# Mutating a nanobody against a KfrA domain protein

The target is a KfrA N-terminal DNA-binding domain-containing protein from Alphaproteobacteria.

Target sequence: MERSLLQRIEVFLKESSMPPSVFGRAAVHDPRLVSDLRSGREPGLGVTCRTEHFMNKWRADHHAGRVVPQGDRRSRAFRRTGKDARA

Starting nanobody, numbered sequentially along the chain: EVQLVESGGGVVQPGRSLRLSCAASGFISEDSVEHWVRQAPGKGLEWIGNINKEGETYYNPSLKSLVTISRDDSTNTLYLQMNSLRAEDTAIYYCARFDPYYDGDDPTIKIYWGKGTLVTVSS

Modelled complex:
Amino acid sequence: MERSLLQRIEVFLKESSMPPSVFGRAAVHDPRLVSDLRSGREPGLGVTCRTEHFMNKWRADHHAGRVVPQGDRRSRAFRRTGKDARA
Amino acid sequence: EVQLVESGGGVVQPGRSLRLSCAASGFISEDSVEHWVRQAPGKGLEWIGNINKEGETYYNPSLKSLVTISRDDSTNTLYLQMNSLRAEDTAIYYCARFDPYYDGDDPTIKIYWGKGTLVTVSS
Repeated sequence: MERSLLQRIEVFLKESSMPPSVFGRAAVHDPRLVSDLRSGREPGLGVTCRTEHFMNKWRADHHAGRVVPQGDRRSRAFRRTGKDARA
Repeated sequence: EVQLVESGGGVVQPGRSLRLSCAASGFISEDSVEHWVRQAPGKGLEWIGNINKEGETYYNPSLKSLVTISRDDSTNTLYLQMNSLRAEDTAIYYCARFDPYYDGDDPTIKIYWGKGTLVTVSS
């Protein structure tokens, strides 16, 4: 079996313990993505790029030892003000 | 209007290397993420990798040792270096640019992509 996008996603879901709907919502804002792919839907350019990027960024963050949240995980610049103006 | 034009494709012998270029024109968001994708005849899209505004790259693990993505910000040109080419690398290669923007408070992505450049690996 070749390494299709769906196969790569299935490996990621096991690796991360992420529910399929959470993955779809996080990667492409579509909680039904994984079920659609499992049903044989062919992924387009946007889905392909966004899911692969999401998975590989997630792995890179966990490989880099990004760790136990101790205190605020927002960037130092993020904490200064501007980003909370919307709230 | 953003336009992406891939170049550098052609017929190459197995075992050789090839560098593809993607020239972008028009306004480029500093937050854009640029991807390389390919499609072999009769196959689905295969993601090769991307590069973000900070120069961080992420690759398809199946290709990680064979490809390198880089960008020249002064010329607004994206590159894909491919090494040790084999017949299975025959495909149309596309660059794509993903620009984030907000629709109200909702983040979304505008996608630009070119017409592709054909690489044929044949003896």

All structures and binding changes here come from a model's prediction of each variant's interface, not from measurement.

## Trial 1: H to N at position 35, Y to T at 58, A to V at 96, F to Q at 98

Together, these mutations are predicted to impair binding severely. In the starting binder, H35 (CDR1) rests on target C49, Y58 (CDR2) covers target H53, N56, K57 and A60, and F98 (CDR3) lies against target G46, C49 and R50. Binder A96 grazes target L45. Removing three rings probably costs packing surface, but the variant cannot be placed reliably. The starting design remains the parent sequence.

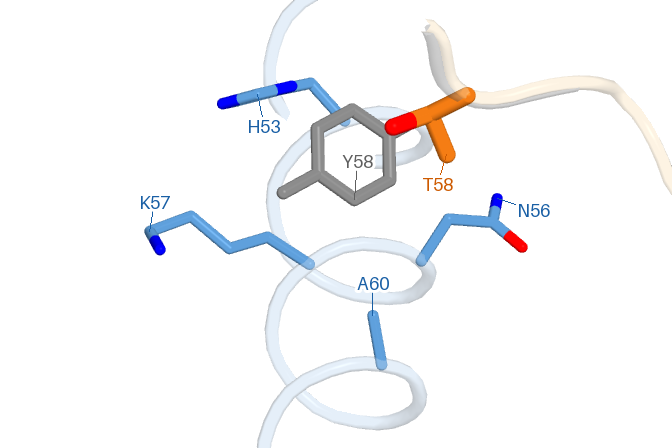
Y to T at position 58, overlaid on the earlier pose, with the old side chain gray, the new one orange and target H53, N56, K57 and A60 blue. Throughout, dashed lines are the polar contacts of just the one model drawn; the text counts only contacts that most of the models share.

## Trial 2: H to I at position 35, F to Y at 98

Predicted binding is far weaker, and no dependable pose emerges. Both original residues touch target C49. A branched isoleucine or tyrosine's added hydroxyl may fit poorly there, though their effects cannot be separated.

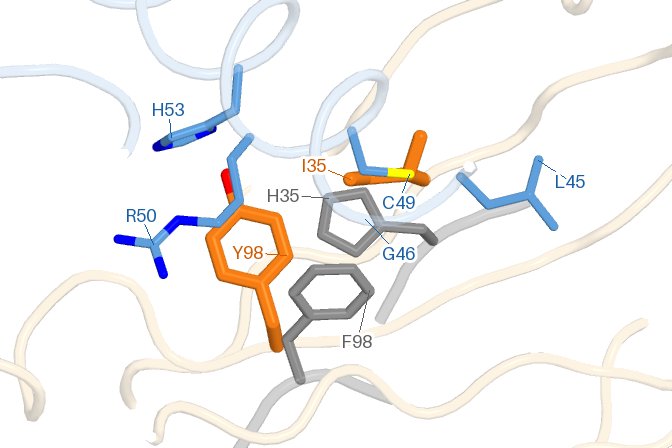
The mutations at binder positions 35 and 98, with target L45, G46, C49, R50 and H53.

## Trial 3: K to E at position 53, P to I at 107

This pair is predicted to be very harmful. Neither binder K53 (CDR2) nor P107 (CDR3) consistently touches the target, and the variant's placement is uncertain, so contacts offer no explanation. Losing the rigid proline might reshape CDR3.

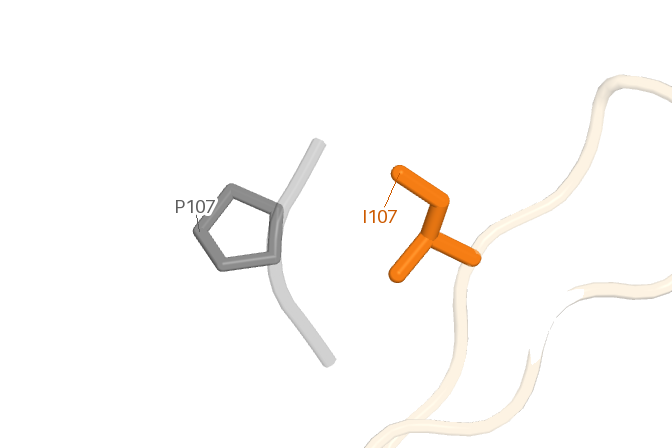
P to I at position 107, overlaid on the earlier pose, with no target residue near enough to draw.

## Trial 4: F to P at position 98, I to A at 111

With these CDR3 mutations, predicted binding is reduced. The binder shifts, and its P98 keeps target R50 but gives up G46 and C49. Binder I111 brushes target L45 and G46, whereas alanine brushes only G46. The smaller side chains probably cover this helix less well.

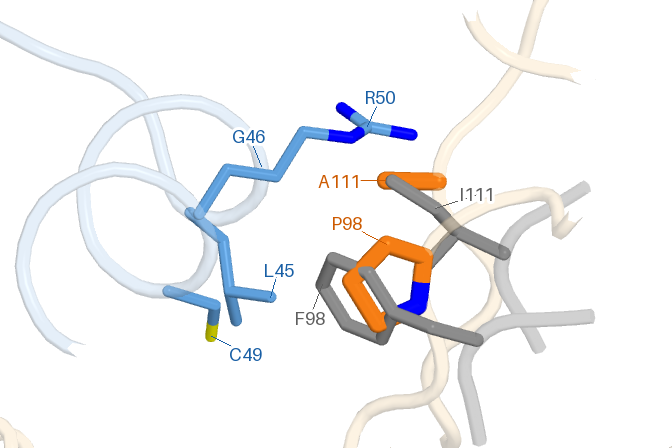
The mutations at binder positions 98 and 111, with target L45, G46, C49 and R50.

## Trial 5: N to H at position 50, Y to N at 58

The two CDR2 mutations are predicted to impair binding. In an altered pose, binder position 50 trades its hydrogen bond to target H53 for simple packing. Binder N58 reaches only target N56, losing H53, K57 and A60. Either loss could matter.

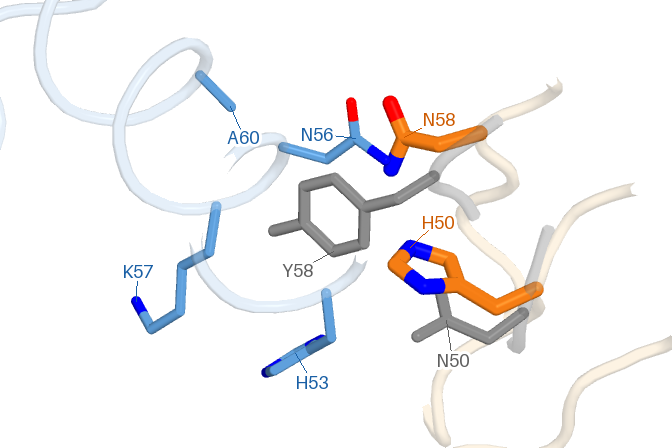
The mutations at binder positions 50 and 58, with target H53, N56, K57 and A60.

## Trial 6: F to H at position 98, Y to E at 102

Predicted binding is stronger, and this variant becomes the parent sequence. Binder H98 keeps target R50 and exchanges G46 and C49 for H53, so a polar ring may suit these polar neighbors. Position 102, also in CDR3, has no lasting contact before or after, but glutamate could complement the target's many arginines.

As the binder moves, its W47 gains target T48 and loses N56, its Y58 leaves target A60, and its P107 meets target V28 and H29. Neither mutation can be credited alone.

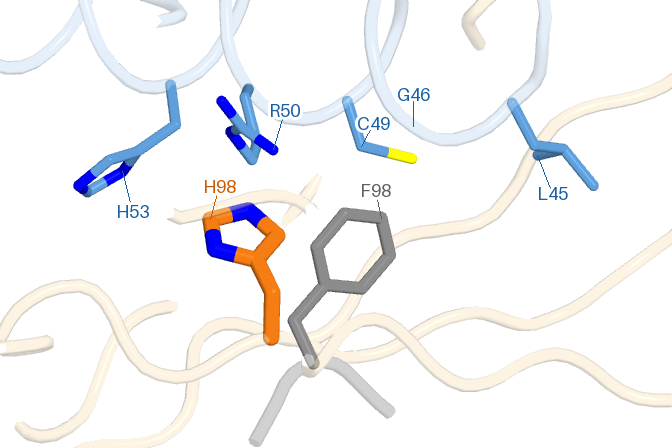
F to H at position 98, with target L45, G46, C49, R50 and H53.

## Trial 7: I to T at position 28, V to E at 33, E to D at 54, Y to D at 101

Predicted binding is sharply reduced. Binder V33 (CDR1) sits against target H53, which glutamate scarcely reaches in the shifted pose. Binder position 101 (CDR3) loses faint contacts with target R79 and R80, while positions 28 and 54 stay unengaged. The lost valine packing is one plausible cause.

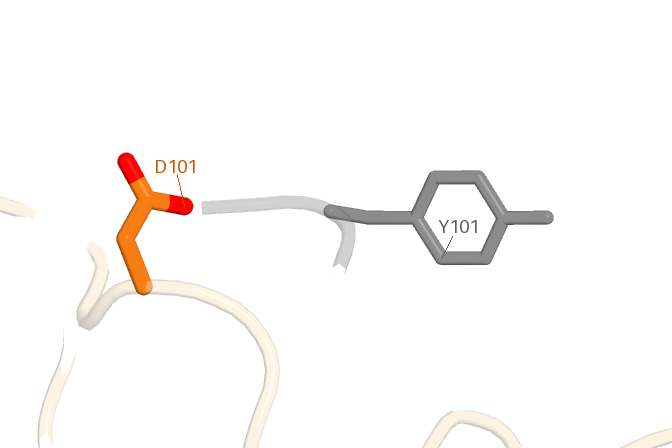
Y to D at position 101, with the old binder overlaid on the new pose and no target residue near enough to draw.

## Trial 8: D to L at position 103, P to R at 107

These CDR3 mutations are predicted to be harmful. Binder position 103 swaps a salt bridge with target R76 for packing against H29. Replacing binder P107 removes its contacts with target V28 and H29 and its backbone hydrogen bond to R50, and puts a positive charge near target R32. These costs seem to outweigh binder I109's new contacts with target V28, G46 and R50.

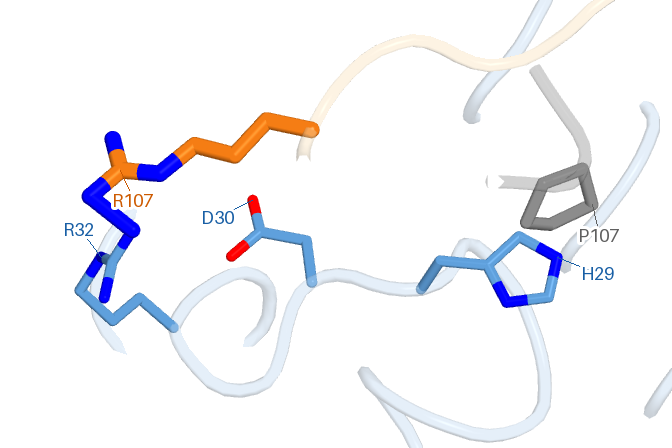
P to R at position 107, with target H29, D30 and R32 and the old binder overlaid on the new pose.

## Trial 9: D to S at position 103, T to S at 108

Predicted binding is essentially unchanged, so the parent sequence stays. Binder S103 lacks the salt bridge to target R76, and position 108 remains out of contact. Binder P107 also leaves target V28, H29 and R50, while binder I111 gains target L45. The lost contacts appear dispensable or compensated.

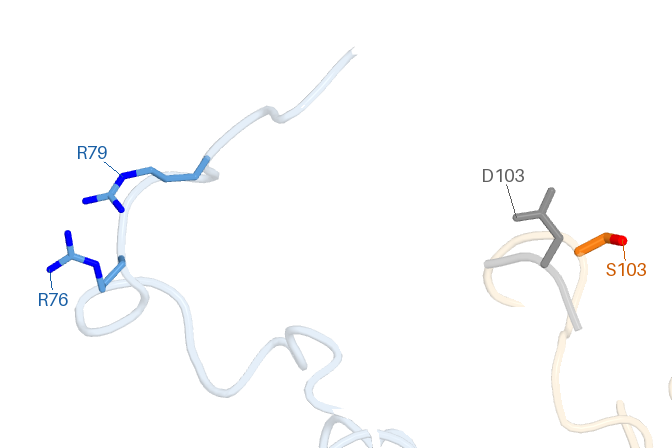
D to S at position 103, with target R76 and R79.

## Trial 10: H to P at position 98, I to D at 111

The variant's predicted binding is much weaker. Binder position 98 goes from touching target R50 and H53 to C49 alone. Binder D111 forms a salt bridge with target R50 but forfeits isoleucine's packing against G46 and C49. Contacts with target T48, V28 and H29 also vanish as the pose moves. One charge pair apparently cannot replace so much packing.

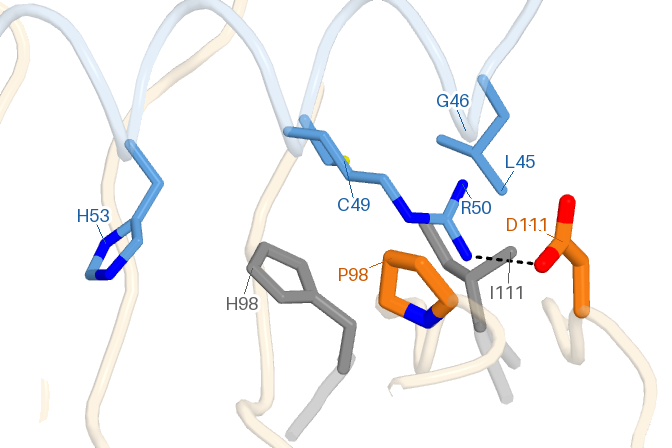
The mutations at binder positions 98 and 111, with target L45, G46, C49, R50 and H53.

## Trial 11: K to E at position 53, E to D at 54

This CDR2 pair is predicted to improve binding and joins the parent sequence. Where lysine has no stable partner, binder E53 makes a hydrogen bond to target H53 and a salt bridge with target K57, suggesting that the charge reversal suits this helix. Binder position 54 stays unengaged, and P107 slips off target V28. Trial 3 also contains E53, so its outcome may reflect the proline replacement or the different parent sequence.

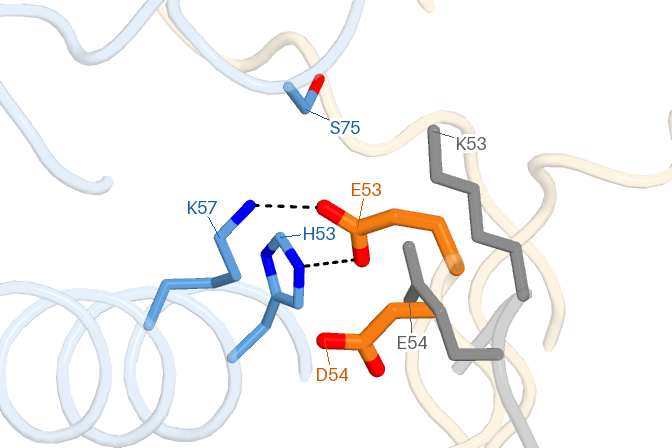
The mutations at binder positions 53 and 54, with target H53, K57 and S75 and the old binder overlaid on the new pose.

## Trial 12: D to T at position 31, Y to R at 58, E to R at 102, D to I at 103

The set is predicted to be harmless, but brings no clear gain and is not kept. Salt bridges from binder D31 (CDR1) to target R76 and from binder E53 to target K57 disappear. Binder R58 preserves tyrosine's contact with target N56. At two previously unengaged positions, binder R102 grazes target R50 and binder I103 leans on target H29. Gains and losses may cancel.

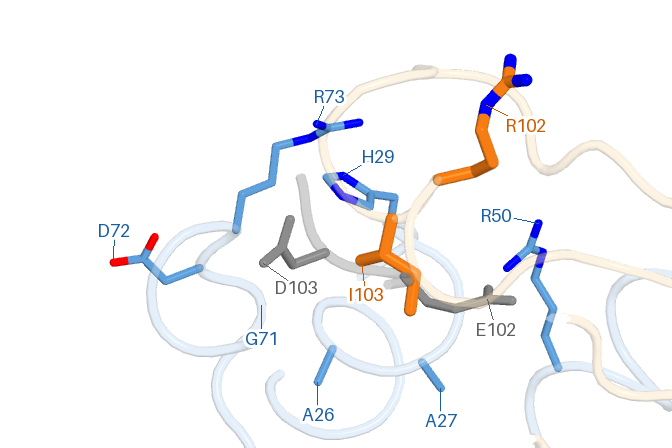
The mutations at binder positions 102 and 103, with target residues including A27, H29, R50 and R73.

## Trial 13: H to M at position 35, E to D at 102

These mutations are predicted to impair binding greatly, leaving no trustworthy pose. In the parent sequence, binder H35 touches target C49 while binder E102 has no regular partner, which makes the loss of histidine the likelier cause.

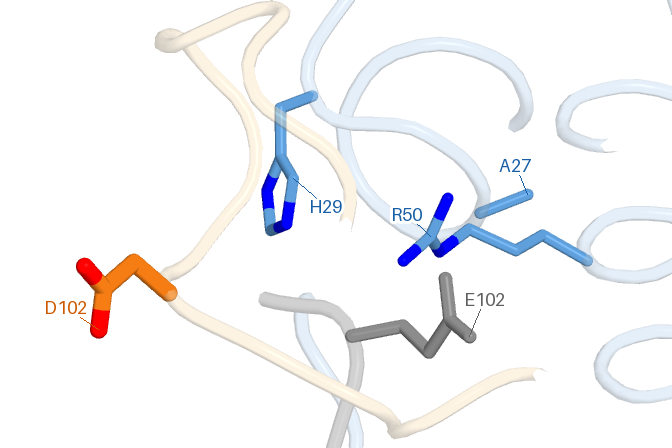
E to D at position 102, overlaid on the earlier pose, with target A27, H29 and R50.

## Trial 14: H to S at position 98, E to D at 102

Predicted binding is weaker. Binder S98 loses the ring's packing against target H53 and only skims R50, while binder D102 skims target H29. Binder S62 gains target R3, but binder E53 loses its hydrogen bond to target H53, so a looser hold on that histidine may be responsible. The milder outcome with the same D102 also points to M35 in trial 13.

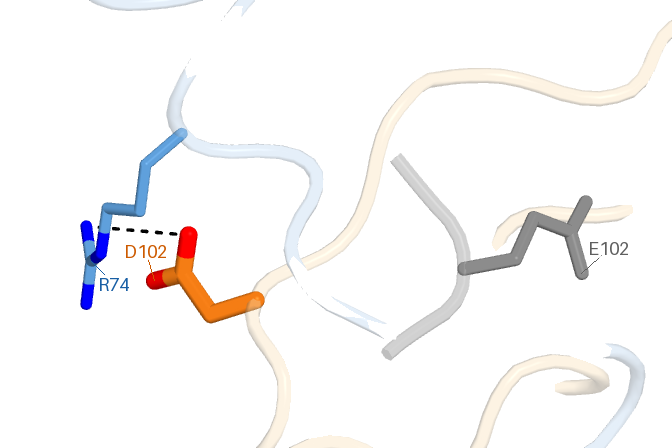
E to D at position 102, with target R74 and the old binder overlaid on the new pose.

## Trial 15: S to Y at position 29, N to D at 52, Y to D at 101, D to H at 106

Predicted binding is improved, and all four mutations enter the parent sequence. Binder N52 (CDR2) only brushes target H53, N56 and K57, whereas aspartate packs against K57 and forms a salt bridge with it, a plausible source of the gain. Binder positions 29 and 106 remain unengaged.

Binder D101 gives up tyrosine's packing and hydrogen bond with target R76 and lightly touches R50. Also present in trial 7, it appears tolerated here. A backbone hydrogen bond to target R50 passes from binder I109 to D99, and binder W47 leaves target T48.

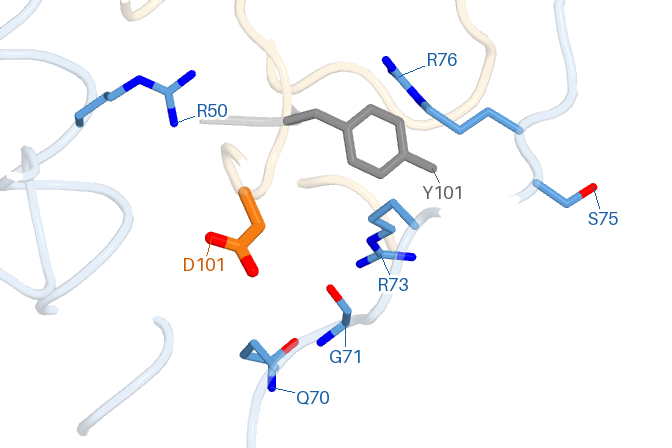
Y to D at position 101, with target R50, Q70, G71, R73, S75 and R76.

## Trial 16: D to E at position 99, E to Q at 102

Predicted binding stays about the same, and the parent sequence is retained. Binder E99 loses the backbone hydrogen bond to target R50. Binder E102 by now forms a salt bridge with that arginine, whereas glutamine only grazes target R50 and R76. Binder W47 regains target T48, perhaps compensating.

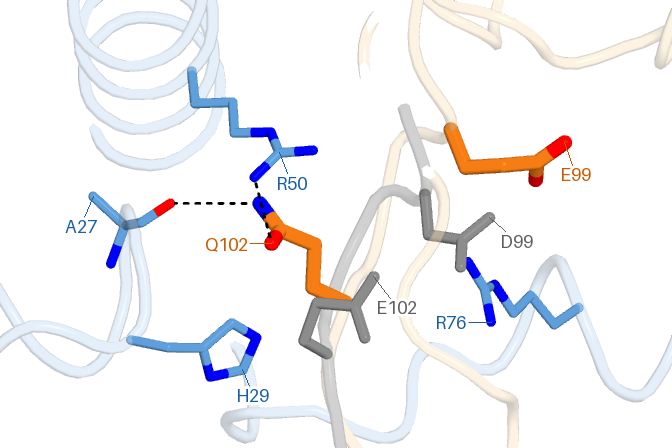
The mutations at binder positions 99 and 102, with target A27, H29, R50 and R76.

## Trial 17: G to N at position 26, F to Y at 27, N to T at 50, D to Q at 101

This combination is predicted to be very harmful. Binder positions 26 and 27 (CDR1) stay off the target, and Q101 loses a faint contact with target R50. Binder T50 sits more firmly on target H53 than asparagine does, and binder W47 and Y58 add contacts. However, binder V33 leaves target H53 and binder D52 loses target K57, which may matter more.

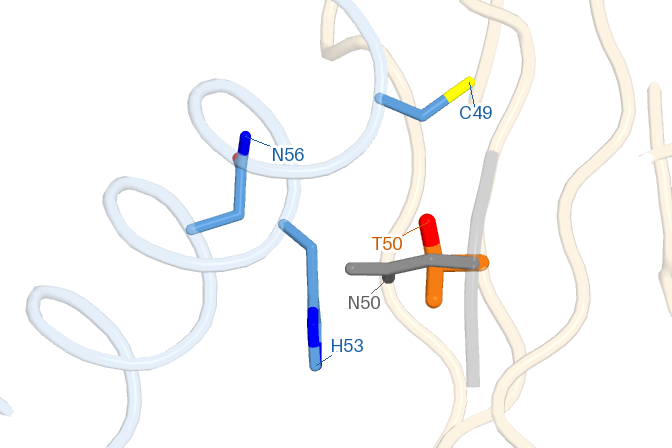
N to T at position 50, with target C49, H53 and N56.

## Trial 18: I to Y at position 28, D to E at 52

Predicted binding is greatly reduced. The longer acid at binder position 52 keeps target K57 and gains packing and a hydrogen bond with target H53, while binder E53 loses its own bond to that histidine. Binder position 28 remains unengaged. The pose moves, but the contacts do not explain so large a drop.

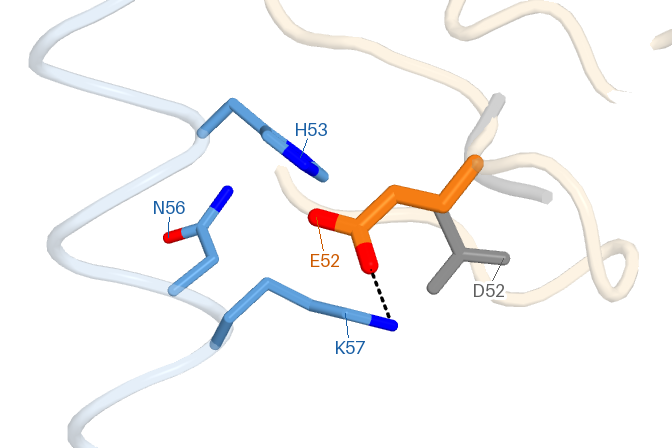
D to E at position 52, with target H53, N56 and K57.

## The resulting design

The best design comes from trial 15 and also carries the mutations of trials 6 and 11. Its predicted binding is far stronger than the starting design's, with a confidently modelled interface.

Final sequence: EVQLVESGGGVVQPGRSLRLSCAASGFIYEDSVEHWVRQAPGKGLEWIGNIDEDGETYYNPSLKSLVTISRDDSTNTLYLQMNSLRAEDTAIYYCARHDPDEDGDHPTIKIYWGKGTLVTVSS

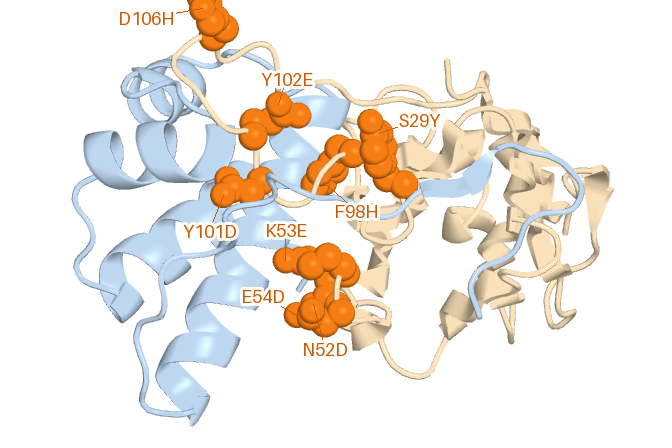
The final complex, with the target pale blue, the binder pale orange and side chains that differ from the start as orange spheres.

## What the predictions favor

The predictions favor nonpolar cover for target G44, L45, G46 and C49, supplied by binder framework residues V37, L45 and W113 and by I111 in CDR3. Further along the target helix, they favor binder H35 against C49, a polar ring at binder position 98 against R50 and H53, and binder V33 against H53. Binder W47 and Y58 cover target E52 and N56, with a long arginine apparently tolerated at position 58. Binder P107 and I109 reach target H29 and V28.

Acidic residues are favored around target K57, which forms salt bridges with binder D52, E53 and D54 in the final model. Salt bridges to target R50 and R76 seem more expendable.

Because mutations always come in groups, the cautions are inferences. The predictions argue against replacing binder H35 or P107, placing small residues at binder positions 58, 98 or 111, putting acids at 33 or 111, and lengthening the acid at 52.